User: I have two sequences, a HicB-domain antitoxin protein from Sutterella and a nanobody meant to bind it.
Target: MFAYRVGFPGWKIAARLGLPLKIRVFVVYDEESKMLVAECNDFQPYLGIVTEGETFEELQKKVEECCELAMEEAFKTATINQSIRPNMTLVAALP
Nanobody, starting design: EVQLVESGGGVVQPGGSLRLSCVASRITDDLELMAWYRQTPGNQRDWLATIMRSGSTNYADSVKGRFTVSRDNAKNTVYLQMNSLRPEDTALYYCRDFRHGYWGQGTLVTVSS

Predicted complex (target, then binder):
Amino acid sequence: MFAYRVGFPGWKIAARLGLPLKIRVFVVYDEESKMLVAECNDFQPYLGIVTEGETFEELQKKVEECCELAMEEAFKTATINQSIRPNMTLVAALP
Amino acid sequence: EVQLVESGGGVVQPGGSLRLSCVASRITDDLELMAWYRQTPGNQRDWLATIMRSGSTNYADSVKGRFTVSRDNAKNTVYLQMNSLRPEDTALYYCRDFRHGYWGQGTLVTVSS
């Protein structure tokens, strides 16, 4: 299924046209805290995302919440009803 | 209800440093996600840095290595340490609480050559 990458030129137009959006999320596991930490910078300059969760399921929900905040900032409204499909990439655990 | 107050802005020479503070004035055990933004006249606010309650951070490329965000949860305060300031850093600086959707009123930073 095709989805338009957030941050690619024209992504806000694609969102208004109803195309599904995708983001790149980088995840590392912090052994000391036992937490997965996610970052996403695709929404610059509106918001750089960082969040954490104990499980991938919790992390995914928190990433989706942060994406809603970033979409509200990007469009200055909560009325954009857009599906975002996170493409989560696990980066090697912190040394 | 949470109110955010930024402070620490002022006039500084290029290459100088400033430390901004953002204080939450009410109970906010949920200051989980805080960010700093800046705005110049006629432009939108630009994201600079994000910090979680846990201390995890993310930075815009334009300030990475020069700006450091930190927090003191006991004081409900978030800081922005700005080093190696340049004239293009002149702006009104805002903090934001994402969970409650609040903005501060801003503190002005002027970097004058």
């Amino acid at each position: 299924m095709f989805a338009y990458r957030v941050g690619f030129p024209g992504w806000k137009i694609a969102a208004r046209l109803g195309l599904p959006l995708k983001i790149r999320v980088f995840v590392v596991y912090d052994e000391e805290s036992k937490m997965l930490v996610a970052e996403c910078n695709d929404f610059q300059p509106y918001l750089g995302i960082v969040t954490e969760g104990e499980t991938f399921e919790e992390l995914q929900k928190k990433v989706e919440e942060c994406c809603e905040l970033a979409m509200e900032e990007a469009f200055k409204t909560a009325t954009i009803n857009q599906s975002i499909r996170p493409n989560m990439t696990l980066v090697a655990a912190l040394p | 209800e949470v109110q955010l107050v930024e402070s620490g802005g002022g006039v500084v020479q290029p290459g100088g440093s400033l430390r901004l503070s953002c204080v939450a004035s009410r109970i906010t055990d949920d200051l989980e996600l805080m960010a700093w933004y800046r705005q110049t006249p006629g432009n939108q606010r630009d994201w600079l840095a994000t910090i979680m309650r846990s201390g995890s951070t993310n930075y815009a490329d334009s300030v990475k290595g020069r700006f450091t965000v930190s927090r003191d949860n006991a004081k409900n305060t978030v800081y922005l340490q700005m080093n190696s300031l340049r004239p293009e850093d002149t702006a009104l600086y805002y903090c934001r609480d994402f969970r409650h959707g609040y903005w501060g009123q801003g503190t002005l930073v002027t970097v004058s050559s």
Where does the nanobody sit on the target?

Expert: It covers a mixed patch. One part is a helix carrying K62, L69 and E73; another is strand residues including D30, V37, V50 and E52; the loop from Q44 to G48 lies alongside. So greasy side chains (L47, V50, L69) sit close to acids (D30, E52, E73).

In the starting model, the nanobody's CDR2 does much of the work. T50 hydrogen-bonds to the backbone of G48 and touches V50, M52 lies against V50, T51 and E52, S54 hydrogen-bonds to E52, and N58 hydrogen-bonds to N41 and to the backbone of I49. In CDR3, R96 forms a salt bridge with E73 and F98 rests on L47 and L69. From the framework, Y37 hydrogen-bonds to the backbone of Y46, while W47 covers Q44, L47 and G48 and pairs backbone to backbone with P45.

Residues are numbered straight along each chain, not by an antibody scheme. Structures and binding changes alike are computed, judged by how a structure prediction model rates the interface, with nothing measured in the lab.

User: Then the starting design is the reference. The first candidate is F98H, in CDR3, where F98 rests on the target's L47 and L69. Does this mutation render the binder less effective at binding the target?

Expert: No; it is predicted to be about equally effective, so the reference stays as it is. H98 still touches L47 but no longer L69. Histidine keeps an aromatic ring, which may be enough at this spot.

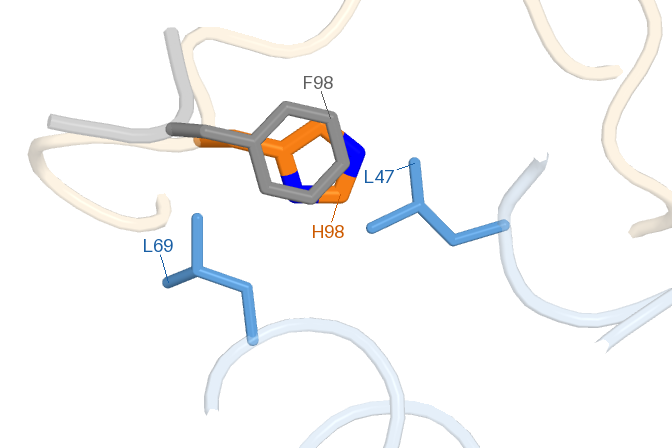
F98H beside the target's L47 and L69, with the old side chain gray, the new one orange and the target's residues blue. Throughout, dashed lines are the polar contacts of just the one model drawn; a bond that most other predictions lack is treated as absent in the text.

User: Next, L33A/T50R. L33, in CDR1, only grazes V50 and L69, while T50 in CDR2 bonds to G48's backbone and touches V50. Relative to the reference, would the pair be expected to raise or lower binding?

Expert: Lower it, by a large margin in the prediction. The reference is kept. The model can't place A33 or R50 reliably, so there are no new contacts to interpret. A long, charged arginine may be hard to fit where a small threonine sat, but the pair alone can't divide the blame.

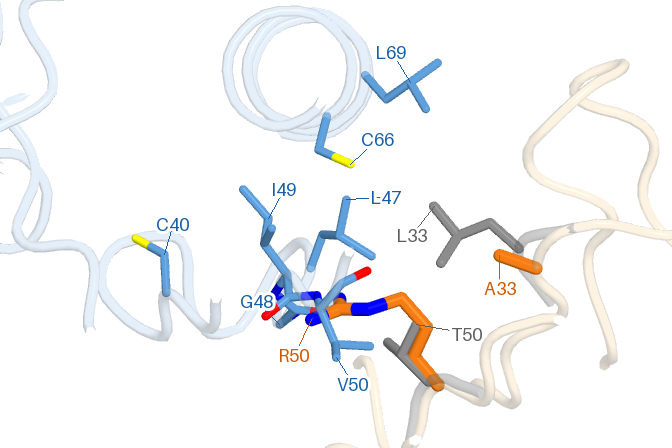
L33A/T50R laid onto the earlier design's pose, near the target's L47, G48, V50 and L69.

User: Now R96Y in CDR3. R96 holds E73 through a salt bridge. Does the mutation compromise binding relative to the reference?

Expert: Yes, the predicted loss is large, and R96 stays. The position of Y96 isn't reliable enough to read contacts from. What is certain is that tyrosine has no positive charge to offer E73, which probably contributes.

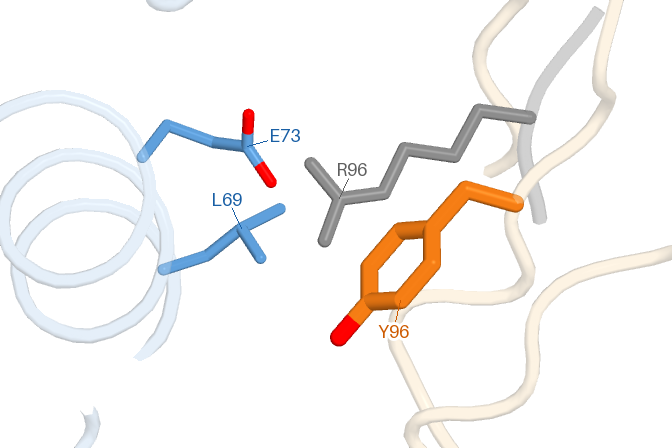
R96Y beside the target's L69 and E73.

User: What about T50P? It replaces the threonine that bonds to G48's backbone and touches V50. Will it let the binder engage the target more strongly?

Expert: No, far less strongly, according to the prediction, so T50 stays in the reference. P50 has no dependable placement either. Proline's side chain can't form the hydrogen bond that threonine's makes to G48, a likely part of the cost.

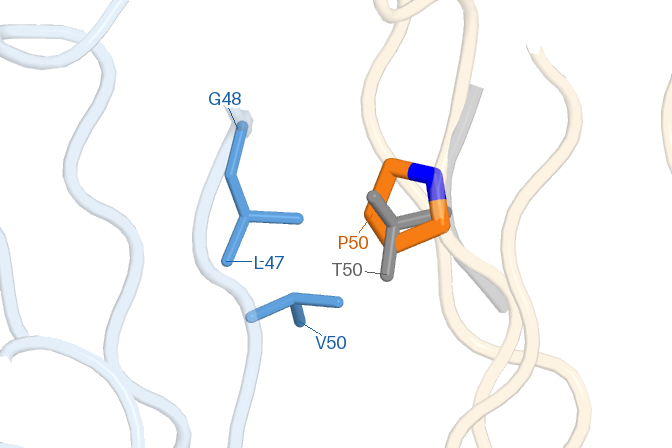
T50P laid onto the earlier design's pose, near the target's L47, G48 and V50.

User: Let me take L33A by itself. L33 has only slight contact with V50 and L69. Does the mutation weaken or strengthen binding to the target?

Expert: It weakens it, in a plain predicted loss, and the reference keeps L33. A33 holds no lasting contact with the target. Alanine is much smaller than leucine, so the likely cost is greasy bulk beside V50 and L69. This loss is milder than that of L33A/T50R, which suggests that T50R added harm of its own.

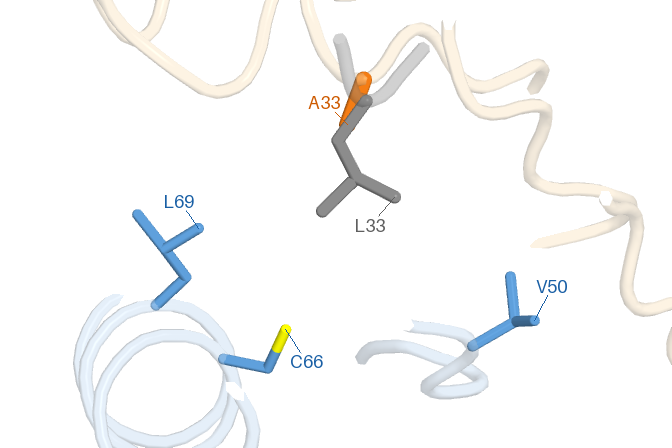
L33A near the target's V50, C66 and L69.

User: Next is S54R in CDR2. S54 makes a hydrogen bond to E52. Does this mutation render the binder less effective at binding the target?

Expert: No, more effective: a plain predicted gain, and S54R joins the reference. R54 lies against E52 and forms a salt bridge with it. Swapping a neutral side chain for a positive one opposite an acid is the probable reason.

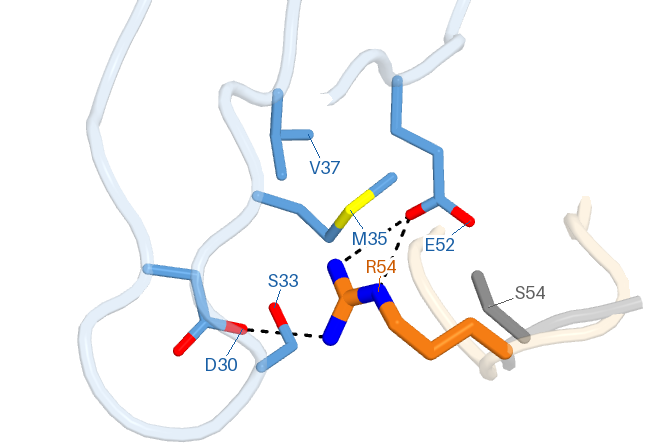
S54R facing the target's E52, with D30, S33, M35 and V37 nearby.

User: With R54 in place, consider R96L. R96 still has its salt bridge to E73. Relative to the reference, would leucine be expected to raise or lower binding?

Expert: Lower it, plainly, in the prediction, so R96 remains. L96 finds no steady partner on the target. The nanobody's R45 forms a salt bridge with E73 instead, Y37 also leans on E73, and L33 settles against V50. Those shifts evidently don't make up for the loss, perhaps because leucine leaves E73 without its original charged partner.

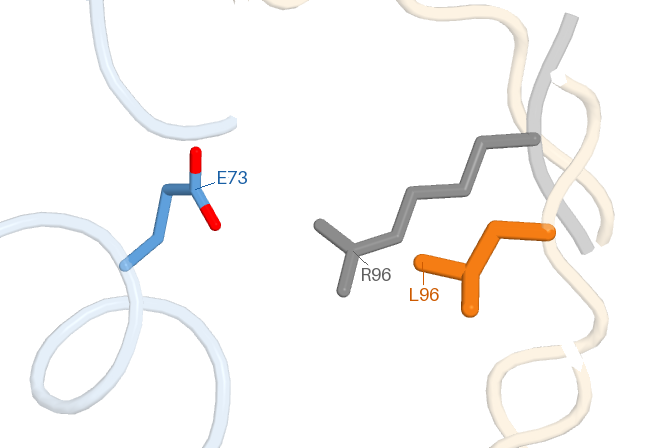
R96L beside the target's E73.

User: Back to position 54, with R54N. R54 touches E52 and bridges to it. Does the mutation compromise binding relative to the reference?

Expert: Yes, with a large predicted loss; R54 is retained. N54 still touches E52, but the salt bridge is gone. Asparagine is polar yet uncharged, so contact without charge seems a poor substitute here.

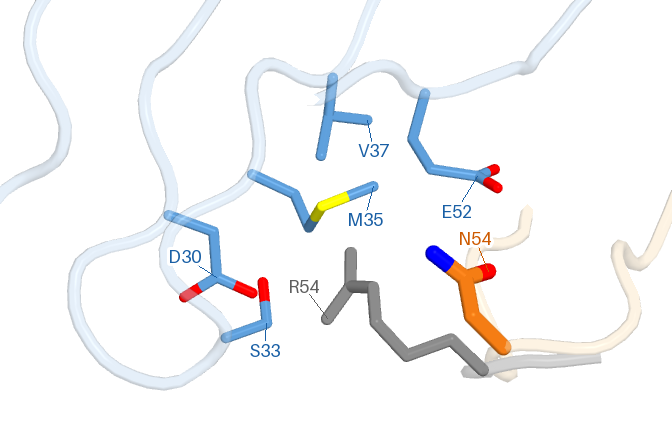
R54N facing the target's E52, with D30, S33, M35 and V37 nearby.

User: And R54H, which replaces the same contact and salt bridge to E52? Will it let the binder engage the target more strongly?

Expert: No, less strongly. The predicted loss is plain, and the reference is unchanged. H54 touches E52 and hydrogen-bonds to it. That resembles what S54 did, and it probably falls short of arginine's full positive charge.

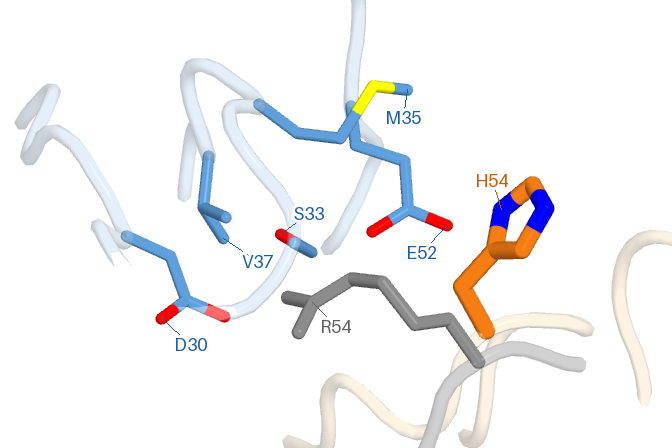
R54H facing the target's E52, with D30, S33, M35 and V37 nearby.

User: Now S56Y, also in CDR2. S56 barely reaches V37, V50 and E52. Does this mutation weaken or strengthen binding to the target?

Expert: It strengthens it, in a plain predicted gain, and Y56 enters the reference alongside R54. Y56 hydrogen-bonds to D30 and S33 and lies against D30, V37 and E52. Tyrosine joins a broad ring to a polar hydroxyl, which likely suits a patch that is part greasy, part polar.

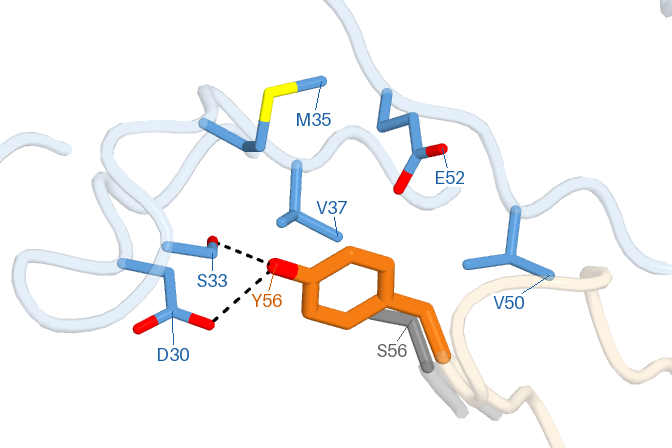
S56Y among the target's D30, S33, V37 and E52.

User: Would tyrosine also work at 58? N58 hydrogen-bonds to N41 and to I49's backbone, and touches V50. Does N58Y render the binder less effective at binding the target?

Expert: Yes, far less effective, by the prediction, so N58 stays. Y58 touches more residues, E39, C40, N41, G48 and V50, but neither of asparagine's hydrogen bonds survives. Their loss is a likely reason, and the added surface doesn't offset it.

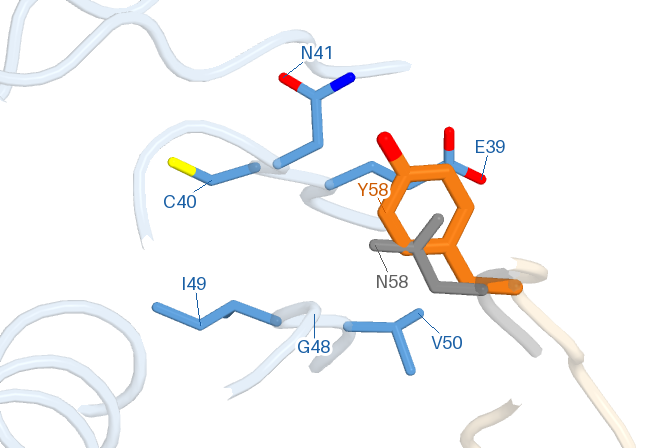
N58Y among the target's E39, C40, N41, G48 and V50.

User: Then R54Y, again replacing the arginine that touches and bridges to E52. Relative to the reference, would it be expected to raise or lower binding?

Expert: Lower it, with a large predicted drop; R54 is kept. Y54 lies against M35 and E52. Nearby, N58 gains contact with G48 while M52 lets go of E52. As with asparagine and histidine, the arginine's salt bridge is missing, and an aromatic ring doesn't appear to replace it.

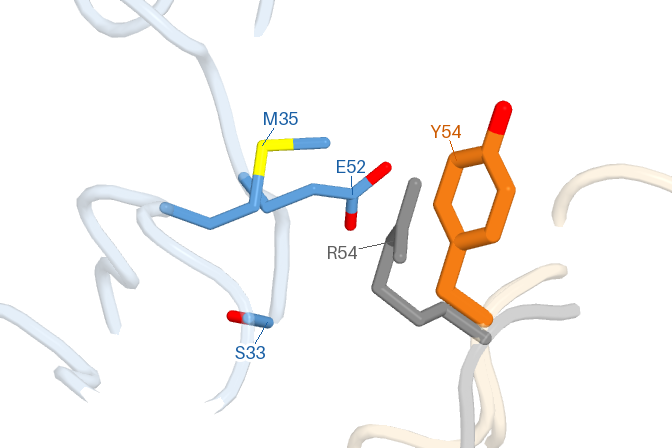
R54Y beside the target's M35 and E52, with S33 nearby.

User: The next candidate is T50I/R96S. T50 bonds to G48's backbone and touches V50; R96 bridges to E73. Does the pair compromise binding relative to the reference?

Expert: Yes, heavily, in the prediction, and neither mutation is adopted. I50 only brushes G48 and V50, and S96 has no steady contact. Y37 loses its bond to Y46's backbone, and W47 loses both its contact with Q44 and its backbone pairing with P45. New links appear: the nanobody's E32 to K62, its R45 to E73 and its Q44 to K76. Losing T50's hydroxyl and R96's charge together may explain the drop, but the two effects can't be separated.

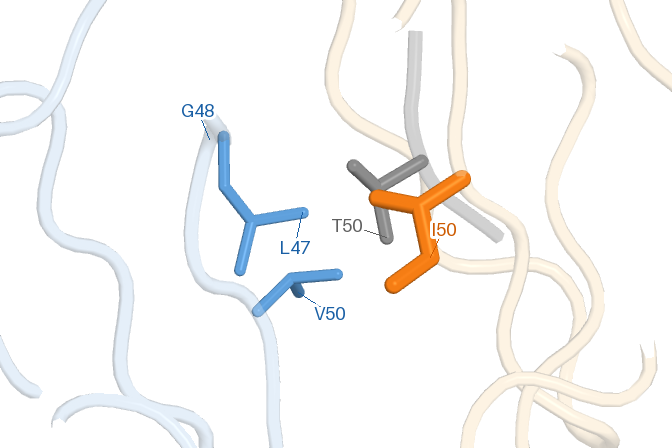
T50I, from the T50I/R96S candidate, near the target's L47, G48 and V50.

User: Consider Y56V. Y56 hydrogen-bonds to D30 and S33 and touches D30, V37 and E52. Will valine let the binder engage the target more strongly?

Expert: No, less strongly; it's a plain predicted loss, and Y56 stays. V56 touches V37 and V50, and R54 picks up a hydrogen bond to S33. Valine is greasy but small and can't hydrogen-bond through its side chain, so the polar half of tyrosine's role is probably what is missed.

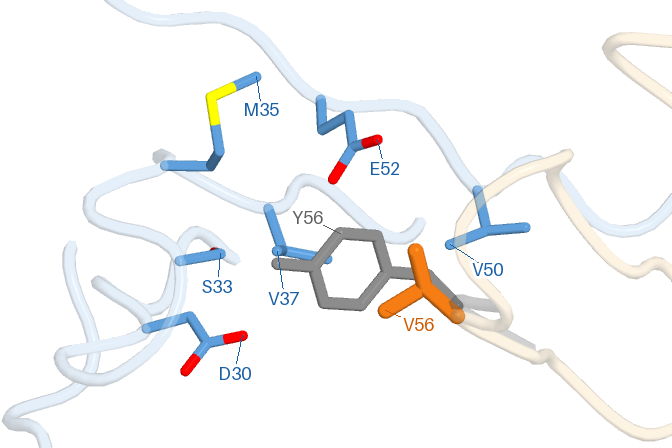
Y56V among the target's D30, S33, V37, V50 and E52.

User: Now N58G, which removes the side chain that bonds to N41 and I49's backbone and touches V50. Does it weaken or strengthen binding to the target?

Expert: It weakens it, with a large predicted loss, so the reference keeps N58. G58 scarcely meets V50, and M52 drops its contact with E52. Glycine has no side chain to make either hydrogen bond, which fits the result for N58Y as well.

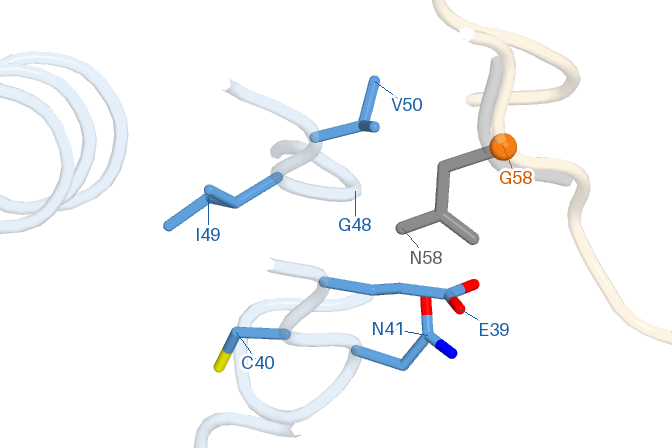
N58G near the target's N41, I49 and V50.

User: What if that change comes with another, as Y56E/N58G? Y56 bonds to D30 and S33, and N58 to N41 and I49's backbone. Does the pair render the binder less effective at binding the target?

Expert: Yes, much less effective, as predicted, and the reference stands. Neither new residue has a trustworthy position. N58G alone already carries a large predicted loss, and a negative glutamate near D30 and E52 would be expected to meet repulsion, though its own share isn't isolated.

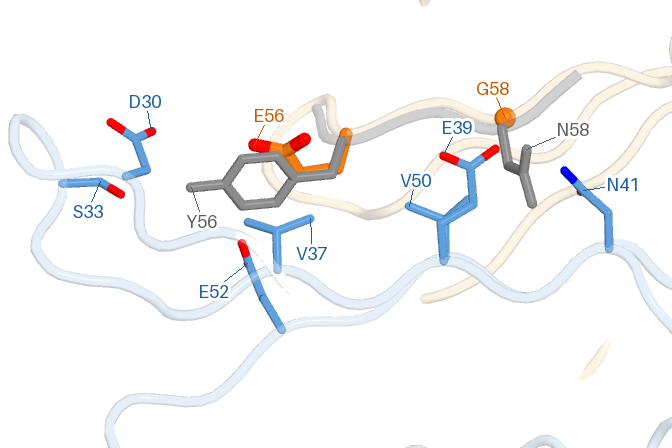
Y56E/N58G near the target's D30, N41, V50 and E52.

User: Return to CDR1 for L33N. L33 only lightly touches V50 and L69. Relative to the reference, would asparagine be expected to raise or lower binding?

Expert: Lower it, by a large predicted margin; L33 stays. N33 does hydrogen-bond to V50's backbone, but that doesn't rescue the candidate. A polar side chain is probably a poor match for the greasy surroundings of V50 and L69, in line with the loss from L33A.

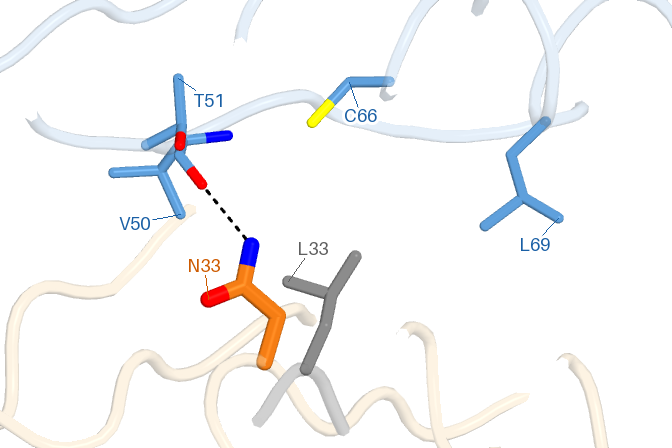
L33N near the target's V50, C66 and L69.

User: Next, Y59F at the end of CDR2, where Y59 just grazes N41. Does it compromise binding relative to the reference?

Expert: No, it is predicted to match it, and the reference is left unchanged. F59 grazes N41 in the same way. The only difference is tyrosine's hydroxyl, which seems to contribute little here.

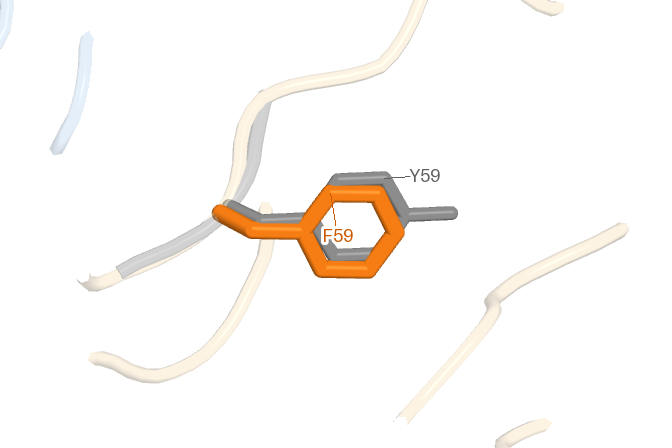
Y59F in the nanobody, with no target residue close enough to be drawn.

User: Then M52T/F98L. M52 touches V50, T51 and E52; F98 now touches L47, L69 and E73. Will the pair let the binder engage the target more strongly?

Expert: Yes, more strongly, with a plain predicted gain, and both mutations enter the reference. T52 still touches V50 and T51 and adds a hydrogen bond to E52, while L98 keeps only L47. Y37 moves from Y46's backbone to a hydrogen bond with E73, and E32 forms a salt bridge with K62. In exchange, W47's backbone bond to P45 and T50's bond to G48 disappear. Threonine's hydroxyl suits an acid such as E52, but these contacts don't show which mutation brings the gain.

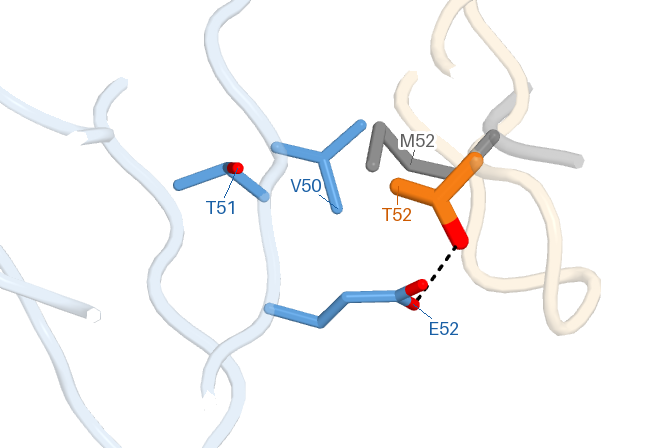
M52T, from the M52T/F98L candidate, beside the target's V50, T51 and E52.

User: Which design stands as the overall best?

Expert: This last reference, which carries S54R, S56Y, M52T and F98L. Its predicted binding is far better than the starting design's.
Final design: EVQLVESGGGVVQPGGSLRLSCVASRITDDLELMAWYRQTPGNQRDWLATITRRGYTNYADSVKGRFTVSRDNAKNTVYLQMNSLRPEDTALYYCRDLRHGYWGQGTLVTVSS

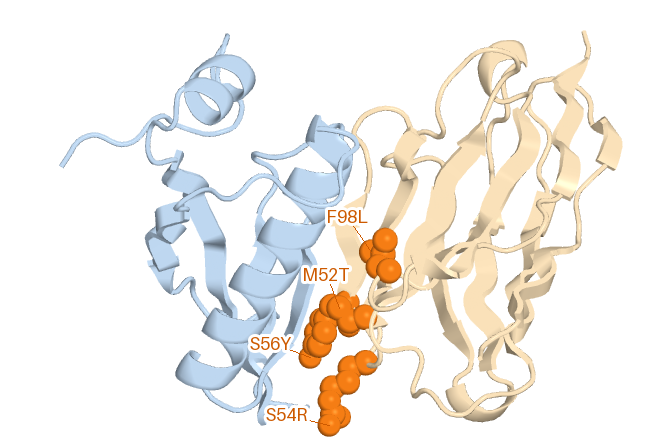
The whole final complex, target pale blue and nanobody pale orange, with the side chains that differ from the start as orange spheres.

User: So what does this target want from a binder?

Expert: The predictions favor charge, polarity and grease each placed opposite its match.

Facing E73, they favor arginine at 96: tyrosine and leucine both lose, and serine loses in company with T50I. Near E52, they favor arginine at 54 over serine, asparagine, histidine or tyrosine. One caution is that the final model shows R54 touching M35 and E52 without a listed salt bridge, so the charge argument rests on the earlier models.

At 56, a large aromatic that can also hydrogen-bond suits D30, S33 and V37; serine and valine do less well, and an acid looks risky beside D30 and E52. At 58, asparagine is the one to keep, for its bonds to N41 and I49's backbone. Neither bulk nor an empty space replaces them.

At 33, keep a greasy side chain of leucine's size near V50 and L69. At 50, keep the small, polar threonine: proline is predicted to cost a lot, while arginine and isoleucine were seen only in losing pairs. The final model drops T50's bond to G48, so that bond can't be the whole story.

Some positions are more forgiving. Phenylalanine and histidine are predicted to be equivalent at 98, as are tyrosine and phenylalanine at 59. Threonine at 52 and leucine at 98 are favored as a pair, with their separate merits unresolved.

Above all, avoid giving up a matched charge or hydrogen bond just to gain surface contact. In these predictions, that trade fails at both 54 and 58.